# Fitting a nanobody to a MarR family regulator

How can one binder suit a surface where small nonpolar groups, aromatic rings and charges of both signs lie close together? That is the problem posed by this largely helical site on a DNA-binding MarR family transcriptional regulator from Actinomycetes.

The target sequence: MPKQTREQRLLELVSAFTELGPAWVRWVHACLPAQTVSYPRLRLLSGLKCHEGGMTMKQLATALEVTPRRVTALVDALEEDGLVERFAHPGDGRSTVVVISKRGLAQHREAWTQHQDEVAVAFGDLSNADQEQLLAITYRLTDAFRARLEAKATVTNPEPAPESTIIRRNRRLRTAPPGIGA

The starting nanobody: QVQLVESGGGSVQAGGSLRLSCAASGYTVSSLNYGWFRQAPGKEREGVAALYMGSFNTYYADSVKGRFTVSLDNAKNTVYLQMNSLKPEDTALYYCAAAPRYRPGSLPPETYEYWGQGTQVTVSA

Backbone model:
């Protein structure tokens, strides 16, 4: 085959990532154990588990790299299932802090490690050297995409997600316990 | 330029607990991967715990699994190491370390670009 020009190679990378993205998402979802919460919900629980004092809706949107509307939908579903709780932010009563519940911690513990181990199996077909290169390249691309997306967002600033759309526990949320949202 | 400042070290009896803090400046705490390292006198620096921000996966050395927990607090721009059931073997100078999220690695120290000055933990029998 004739060697690609740089321009042809860049366009071929665009095509390859267009196919890889959905395939990756399908693989990640296929590895979920039966009767577990969806992957986006499980990932949200993972973030809350690591964040002392909980997280605001804005912090969740940033950490998960999803829209504020998407965060609200995920939190609503998790709250309905008793896996998270909402509290009023101690410094701003109009902001909401989300905290993982005991039941949420238990469900995360049961599912997360097993799921991550299963997803990782697909990378075992690569050599150690290829795995190391893939890590380096993937992180560089992810960081570059984040930087470019942040630049575009400063031109078109999206509105914050509503705190809840379907089930608002109370217009005045419970005051956060000590250490939550602090 | 990321700066990391550890605090919370001290002396404690075996079986006790300590909580180390690592205050970050120059970057938001969620923009980096973090590791905790320790070095006892006459020994090489070893990785103790790490947190990958993209996956929220945590990694622990076998010697501390179940006893140590890494976490962070966005509001305080701080990473924590909660150390429970401390043993005399945990006595060391503890370091907080960070790397850009594009860096591979978890416990090996060579992937980390930014280092704190360290905080001493001493566990008496």
């Amino acid at each position: 085959m004739p060697k690609q020009t740089r321009e042809q190679r860049l366009l071929e990378l665009v095509s390859a990532f267009t196919e890889l993205g959905p395939a990756w998402v399908r693989w990640v979802h296929a590895c979920l154990p039966a009767q577990t919460v969806s992957y986006p919900r499980l990932r949200l629980l993972s973030g809350l588990k690591c964040h002392e004092g909980g997280m605001t809706m804005k912090q969740l949107a940033t950490a998960l790299e999803v829209t504020p509307r998407r965060v609200t939908a995920l939190v609503d579903a998790l709250e309905e299932d008793g896996l998270v709780e909402r509290f009023a932010h101690p410094g701003d009563g109009r902001s909401t802090v989300v905290v993982i519940s005991k039941r949420g911690l238990a469900q995360h513990r049961e599912a997360w490690t097993q799921h991550q181990d299963e997803v990782a199996v697909a990378f075992g077909d690569l050599s150690n050297a290829d795995q190391e290169q893939l890590l380096a390249i993937t992180y560089r691309l992810t960081d570059a995409f984040r930087a470019r997306l942040e630049a575009k967002a400063t031109v078109t600033n999206p509105e914050p997600a509503p705190e809840s759309t379907i089930i608002r526990r109370n217009r005045r949320l419970r005051t956060a316990p000590p250490g939550i949202g602090a | 330029q990321v700066q990391l400042v550890e605090s919370g070290g001290g002396s404690v009896q075996a079986g006790g607990s300590l909580r180390l803090s690592c205050a970050a400046s120059g970057y938001t705490v969620s923009s980096l991967n973090y590791g905790w390292f320790r070095q006892a006198p006459g020994k090489e620096r070893e990785g103790v715990a790490a947190l990958y921000m993209g996956s929220f996966n945590t990694y622990y050395a076998d010697s501390v699994k179940g006893r140590f927990t890494v976490s962070l607090d966005n509001a305080k721009n701080t990473v924590y190491l909660q150390m429970n059931s401390l043993k005399p073997e945990d006595t060391a100078l503890y370091y907080c370390a960070a790397a850009p999220r594009y860096r591979p690695g978890s416990l090996p120290p060579e992937t980390y670009e930014y280092w704190g000055q360290g905080t001493q933990v001493t566990v008496s029998a």

All structures and binding changes here come from computation, with nothing measured at the bench. Residues are numbered sequentially along each chain, not by an antibody scheme. Each design makes one or two swaps in the reference, the best nanobody so far.

## The CDR2 and CDR3 loops

At the start, the binder's CDR2 loop lies against target helices, its framework holds the target's Cys50 to Glu52, and CDR3 sits by the target's Asp143. The first swap, R101S, removes a CDR3 arginine close to the target's like-charged Arg146. Predicted affinity is about the same, and the reference stays. Ser101 only grazes Arg146, so any repulsion relieved seems to matter little.

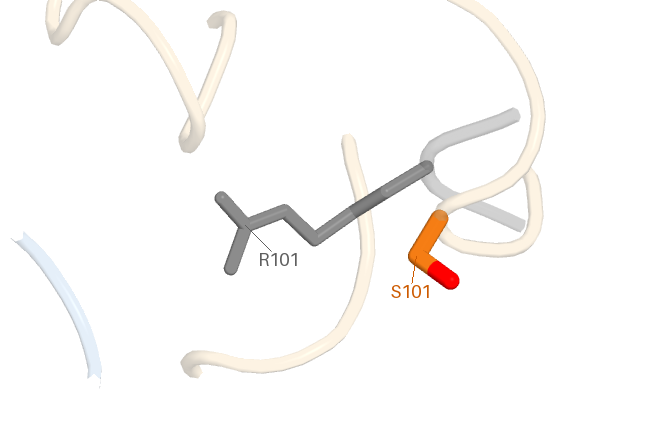
R101S, with the old binder overlaid on the new pose and no target residue near enough to draw; close-ups show old side chains in gray, new ones in orange and target residues in blue. In every panel, a dashed line is a polar contact in that particular model; only those that persist from model to model count as bonds in the text.

Next, N57L replaces a CDR2 asparagine that hydrogen-bonds to the target's Trp112 and Gln116, while Y102S shrinks a CDR3 residue resting on the target's Asp143. This design comes out ahead in the prediction and becomes the reference. Leu57 packs against Trp112 and Gln116, and Ser102 still meets Asp143. Nonpolar contact may suit the tryptophan ring, but either swap could be responsible.

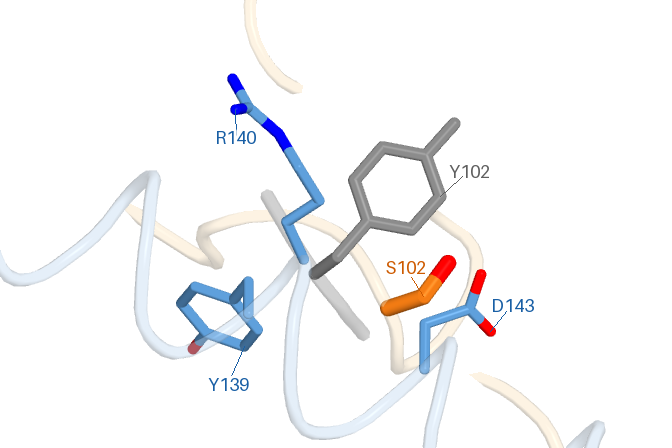
Y102S beside the target's Tyr139, Arg140 and Asp143.

F56T removes a CDR2 ring nestled among the target's Ser46, Gly47, His51 and Ala63. The design is predicted to bind far worse. The nanobody adopts a different pose, with Thr56 merely brushing the target's Thr62 and Arg146. Small residues such as glycine leave room on a helix surface, which phenylalanine probably fills as threonine cannot.

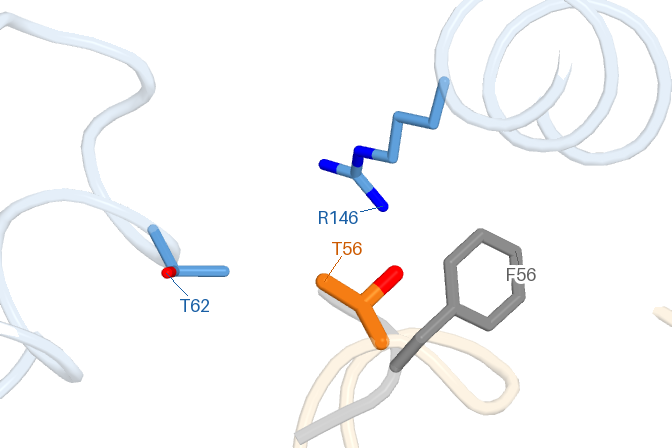
F56T, with the old binder overlaid on the new pose, near the target's Thr62 and Arg146.

## CDR1 and its company at the interface

S30D puts an acid at a CDR1 position that has no lasting target contact. Predicted affinity increases, making this the reference. Asp30 hydrogen-bonds to the target's His51, a plausible source of the gain, since carboxylates pair well with histidine. The binder's Arg101 also gains a hydrogen bond to the target's Ala63 backbone, though it nears the target's positive Arg43.

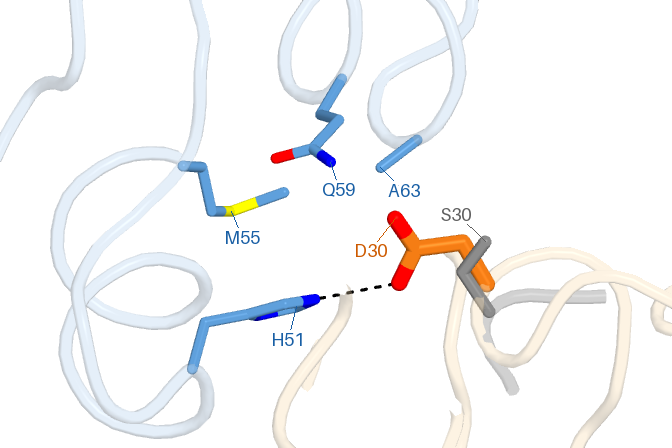
S30D with the target's His51, Met55, Gln59 and Ala63.

R101A trims that arginine, which now has the Ala63 bond and a salt bridge to the target's Glu65, while lying near Arg43 and Arg146. The swap is expected to hurt. Ala101 makes no steady contact. Arginine was dispensable earlier, so its value apparently depends on having these partners within reach.

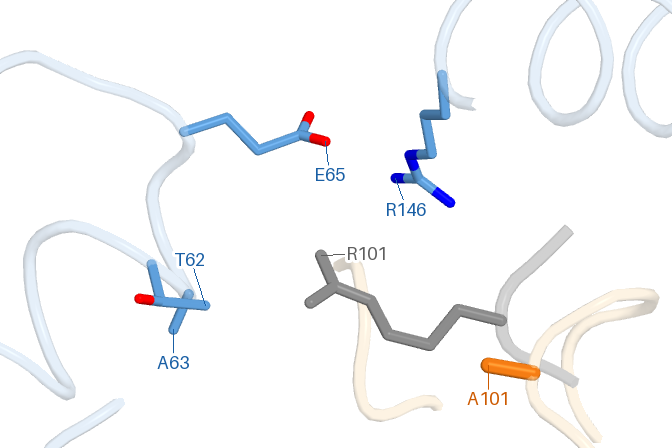
R101A with the target's Thr62, Ala63, Glu65 and Arg146.

D30W replaces the aspartate bonded to the target's His51, and P104I changes a CDR3 proline with no regular partner. Predicted affinity decreases sharply. Trp30 lies on the target's Thr62 and Ala63, while Ile104 meets the target's Tyr139 through packing and a backbone hydrogen bond. These additions apparently cannot offset losing the His51 bond and another between the binder's Asn74 and the target's Gln59.

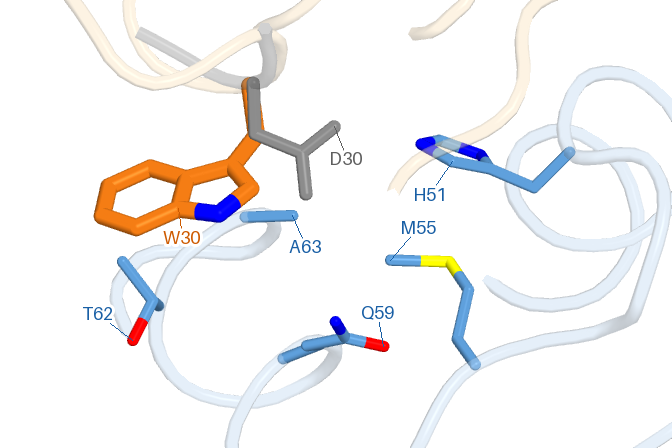
D30W among the target's His51, Gln59, Thr62 and Ala63.

L51M alters a CDR2 leucine that skims the target's Cys50, and S102E replaces the serine against the target's Asp143. The pair comes out behind in the prediction. Met51 settles onto Cys50, but Glu102 brings negative charge up to Asp143, and that repulsion is the likelier cause.

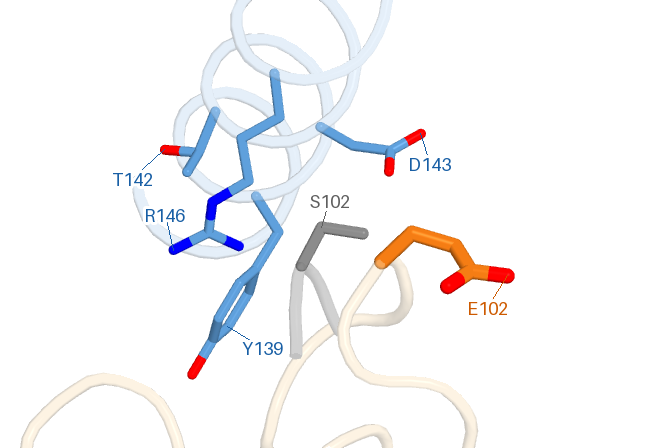
S102E with the target's Tyr139, Thr142, Asp143 and Arg146.

## Around the target's His51 and Trp112

S55H changes a CDR2 serine in faint contact with the target's Arg43 and Trp112. With it, F56L replaces the ring now lying on the target's Ser46, Gly47, His51 and Leu64. The result is expected to be a much weaker binder. His55 finds no stable partner, and Leu56 touches Gly47, Ala63 and Leu64 but leaves Ser46 and His51. Despite new contacts elsewhere, the binder's Asp30 and Gly54 lose their hydrogen bonds to His51 and Arg43, suggesting a disturbance beyond the swapped residues.

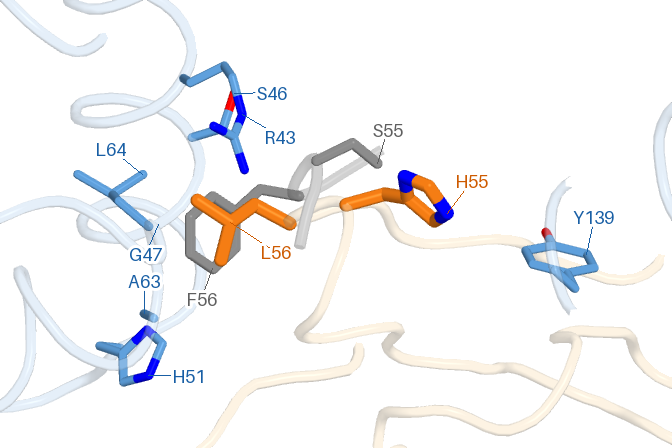
F56L and S55H with target residues including Arg43, Ser46, Gly47, His51 and Leu64.

D30H and R101I replace the side chains that bond to the target's His51 and to its Ala63 and Glu65, respectively. This design falls far behind in the prediction. His30 scarcely reaches His51, Ile101 only brushes the target's Arg146, and the binder's Asn74 loses its bond to Gln59. The combined loss of polar links probably explains the drop.

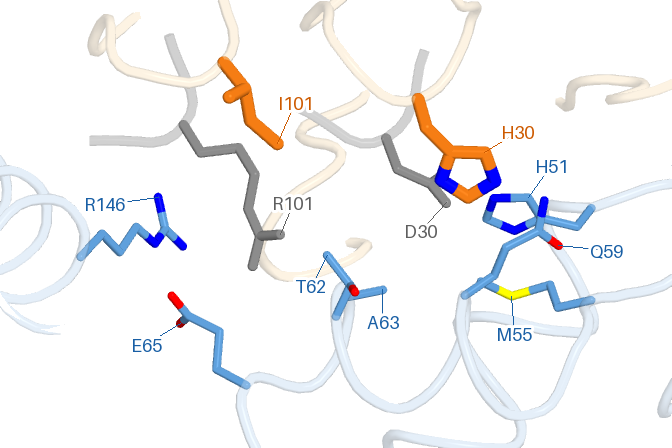
R101I and D30H with target residues including His51, Gln59, Glu65 and Arg146.

L57T shortens the leucine lying against the target's Trp112 and Gln116, while P108T changes a CDR3 residue with no steady target contact. Predicted affinity decreases. Neither threonine engages the target, which points to lost leucine packing, although an effect of the proline swap on loop shape is possible.

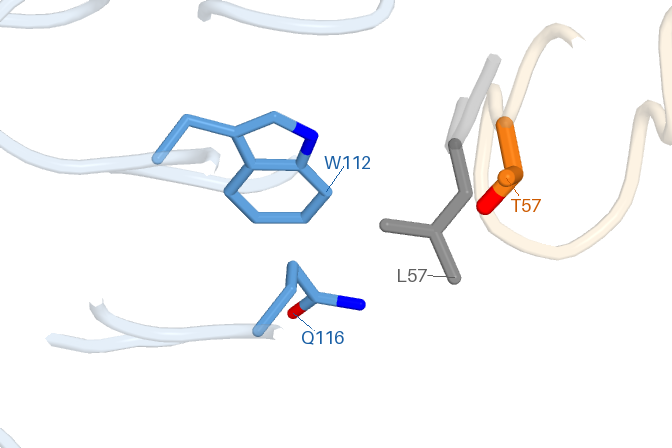
L57T with the target's Trp112 and Gln116.

## The Gly47 patch and the Asp143 helix

F56E puts an acid in place of the ring on the target's Gly47 patch, and S102V replaces the serine by the target's Asp143. The design is predicted to bind much worse. Its placement is too uncertain for contacts to be read, though burying a charge where the ring sat would plausibly be costly.

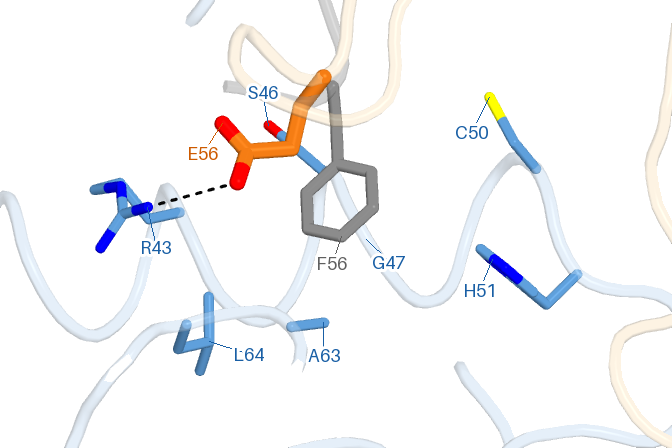
F56E with target residues including Ser46, Gly47, His51 and Leu64.

At the same positions, F56Y adds a hydroxyl to the ring over Gly47, and S102D makes the neighbor of Asp143 acidic. Together they are expected to hurt. Tyr56 retains the target's Ser46, Gly47 and His51, but Asp102 faces a like charge, and the binder's Asn74 lets go of Gln59. Repulsion would fit the Glu102 result, so tyrosine's own effect remains unclear.

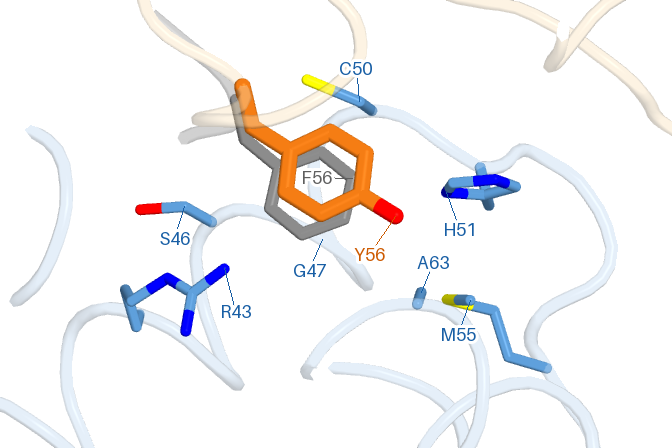
F56Y with target residues including Ser46, Gly47, Cys50, His51 and Ala63.

G54P replaces the CDR2 glycine whose backbone bonds to the target's Arg43, and F56M trades the ring on the Gly47 patch for a flexible chain. Predicted affinity decreases steeply. The pose shifts, Pro54 lacks the Arg43 bond, and Met56, like leucine before it, misses Ser46 and His51. The binder's Asp30 and Asn74 lose their hydrogen bonds too. Proline's constrained backbone, the missing ring or both could be responsible.

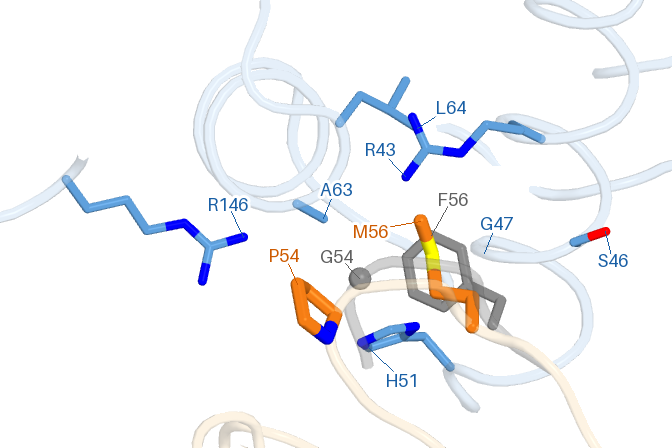
F56M and G54P with target residues including Arg43, Gly47, Ala63 and Leu64.

R101P removes the arginine linked to the target's Ala63 and Glu65, while S102Y restores tyrosine beside the target's Asp143. A weaker binder is expected. Tyr102 spreads over the target's Thr142, Asp143 and Arg146, but Pro101 only skims Asp143, and the binder's Asp30 parts from His51. Broader packing seems not to repay the lost polar bonds.

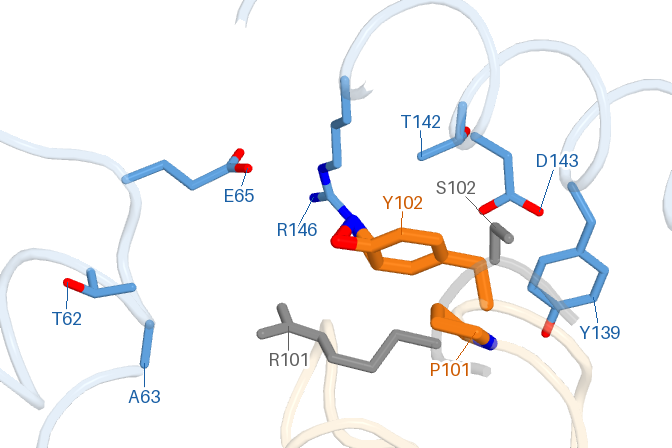
S102Y and R101P with target residues including Glu65, Thr142, Asp143 and Arg146.

## CDR2 and the Trp112–Gln116 helix

S55G strips the serine that lightly touches the target's Arg43 and Trp112, and L57T again replaces the leucine on Trp112 and Gln116. The prediction puts this design far behind. Thr57 has no steady contact, Gly55 grazes the target's Ser46 and Cys50, and in a shifted pose the binder's Asp30 and Phe56 both lose His51. The drop exceeds that of the earlier L57T design, perhaps because glycine loosens the loop.

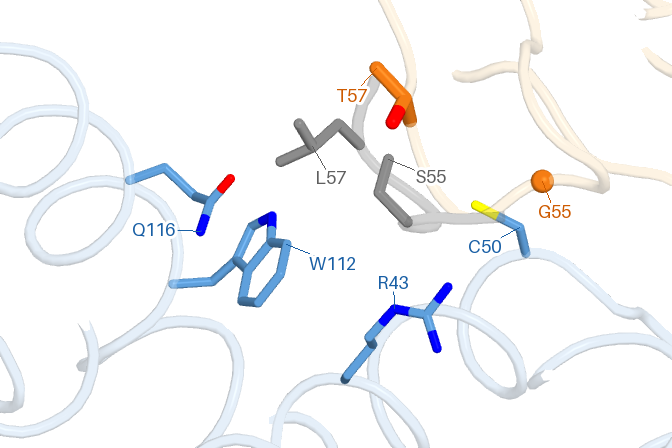
L57T and S55G with the target's Arg43, Cys50, Trp112 and Gln116.

D30S returns the aspartate bonded to the target's His51 to serine, and L57F enlarges the residue against Trp112 and Gln116. The design is predicted to bind worse. Phe57 keeps both partners, while Ser30 has none. Since S30D alone was favorable, its reversal is the simplest explanation.

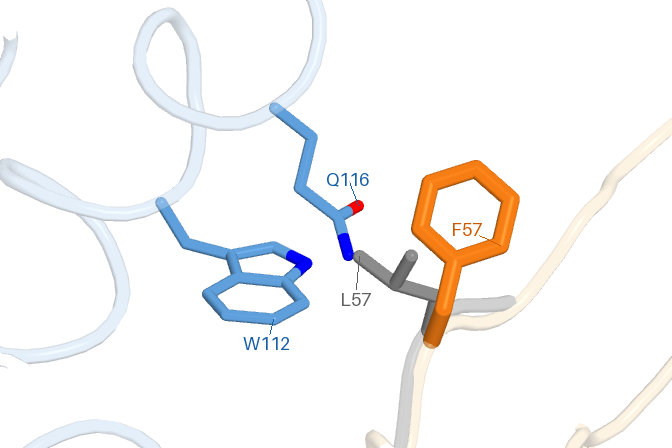
L57F beside the target's Trp112 and Gln116.

Y52R replaces a CDR2 tyrosine that began on the target's Tyr139 but has no steady contact in the reference. Alongside it, L57I reshapes the leucine on Trp112 and Gln116. Predicted affinity increases, and both swaps are kept. Arg52 lies against Tyr139 and hydrogen-bonds to it, while Ile57 rests on Gln116. Elsewhere, the binder's Leu51 packs against Cys50, its Phe56 backbone bonds to Ser46, and its Arg101 is no longer close to Arg43. Arginine's reach and flat, hydrogen-bonding tip may suit tyrosine, but the swaps' effects cannot be separated.

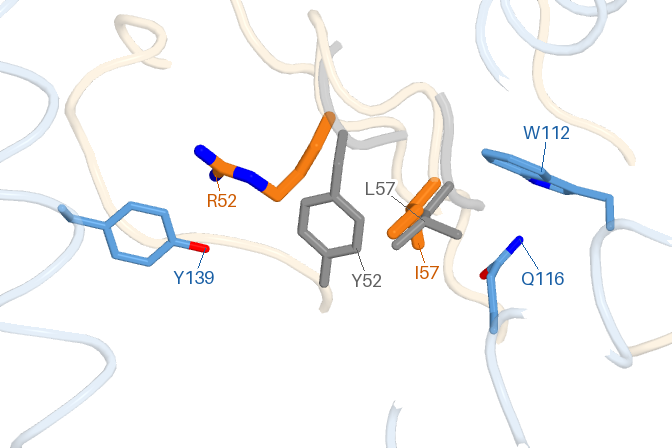
L57I and Y52R with the target's Trp112, Gln116 and Tyr139.

## The whole interface

That design is the best overall. It carries S30D, Y52R, N57I and Y102S, has a confidently modelled interface, and is predicted to bind far better than the start.

Its sequence: QVQLVESGGGSVQAGGSLRLSCAASGYTVDSLNYGWFRQAPGKEREGVAALRMGSFITYYADSVKGRFTVSLDNAKNTVYLQMNSLKPEDTALYYCAAAPRSRPGSLPPETYEYWGQGTQVTVSA

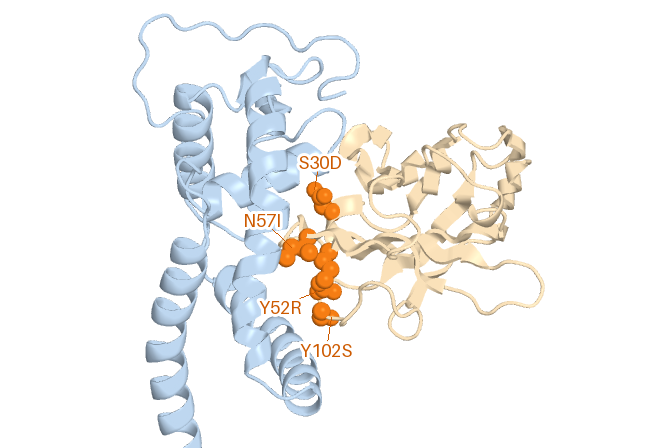
The final complex, with the target in pale blue, the binder in pale orange and side chains that differ from the start as orange spheres.

The predictions favor phenylalanine at binder position 56, covering the target's Ser46, Gly47, His51 and Leu64. They also favor aspartate at 30 for the target's His51, and arginine at 101 once it reaches the target's Ala63 and Glu65. Single swaps support each of these.

Paired swaps suggest leucine or isoleucine at 57 by the target's Gln116, arginine at 52 for its Tyr139, a small neutral serine at 102, and keeping the binder's Gly54 and Ser55. The framework, never varied, also forms part of the interface: Arg19, Ser71, Leu72 and Tyr80 gather around the target's Glu52, and Asn74 meets its Gln59.

The choices to avoid, by these predictions, are a nonaromatic residue at 56, threonine at 57, an acid at 102 facing the target's Asp143, and extra packing bought at the cost of established hydrogen bonds.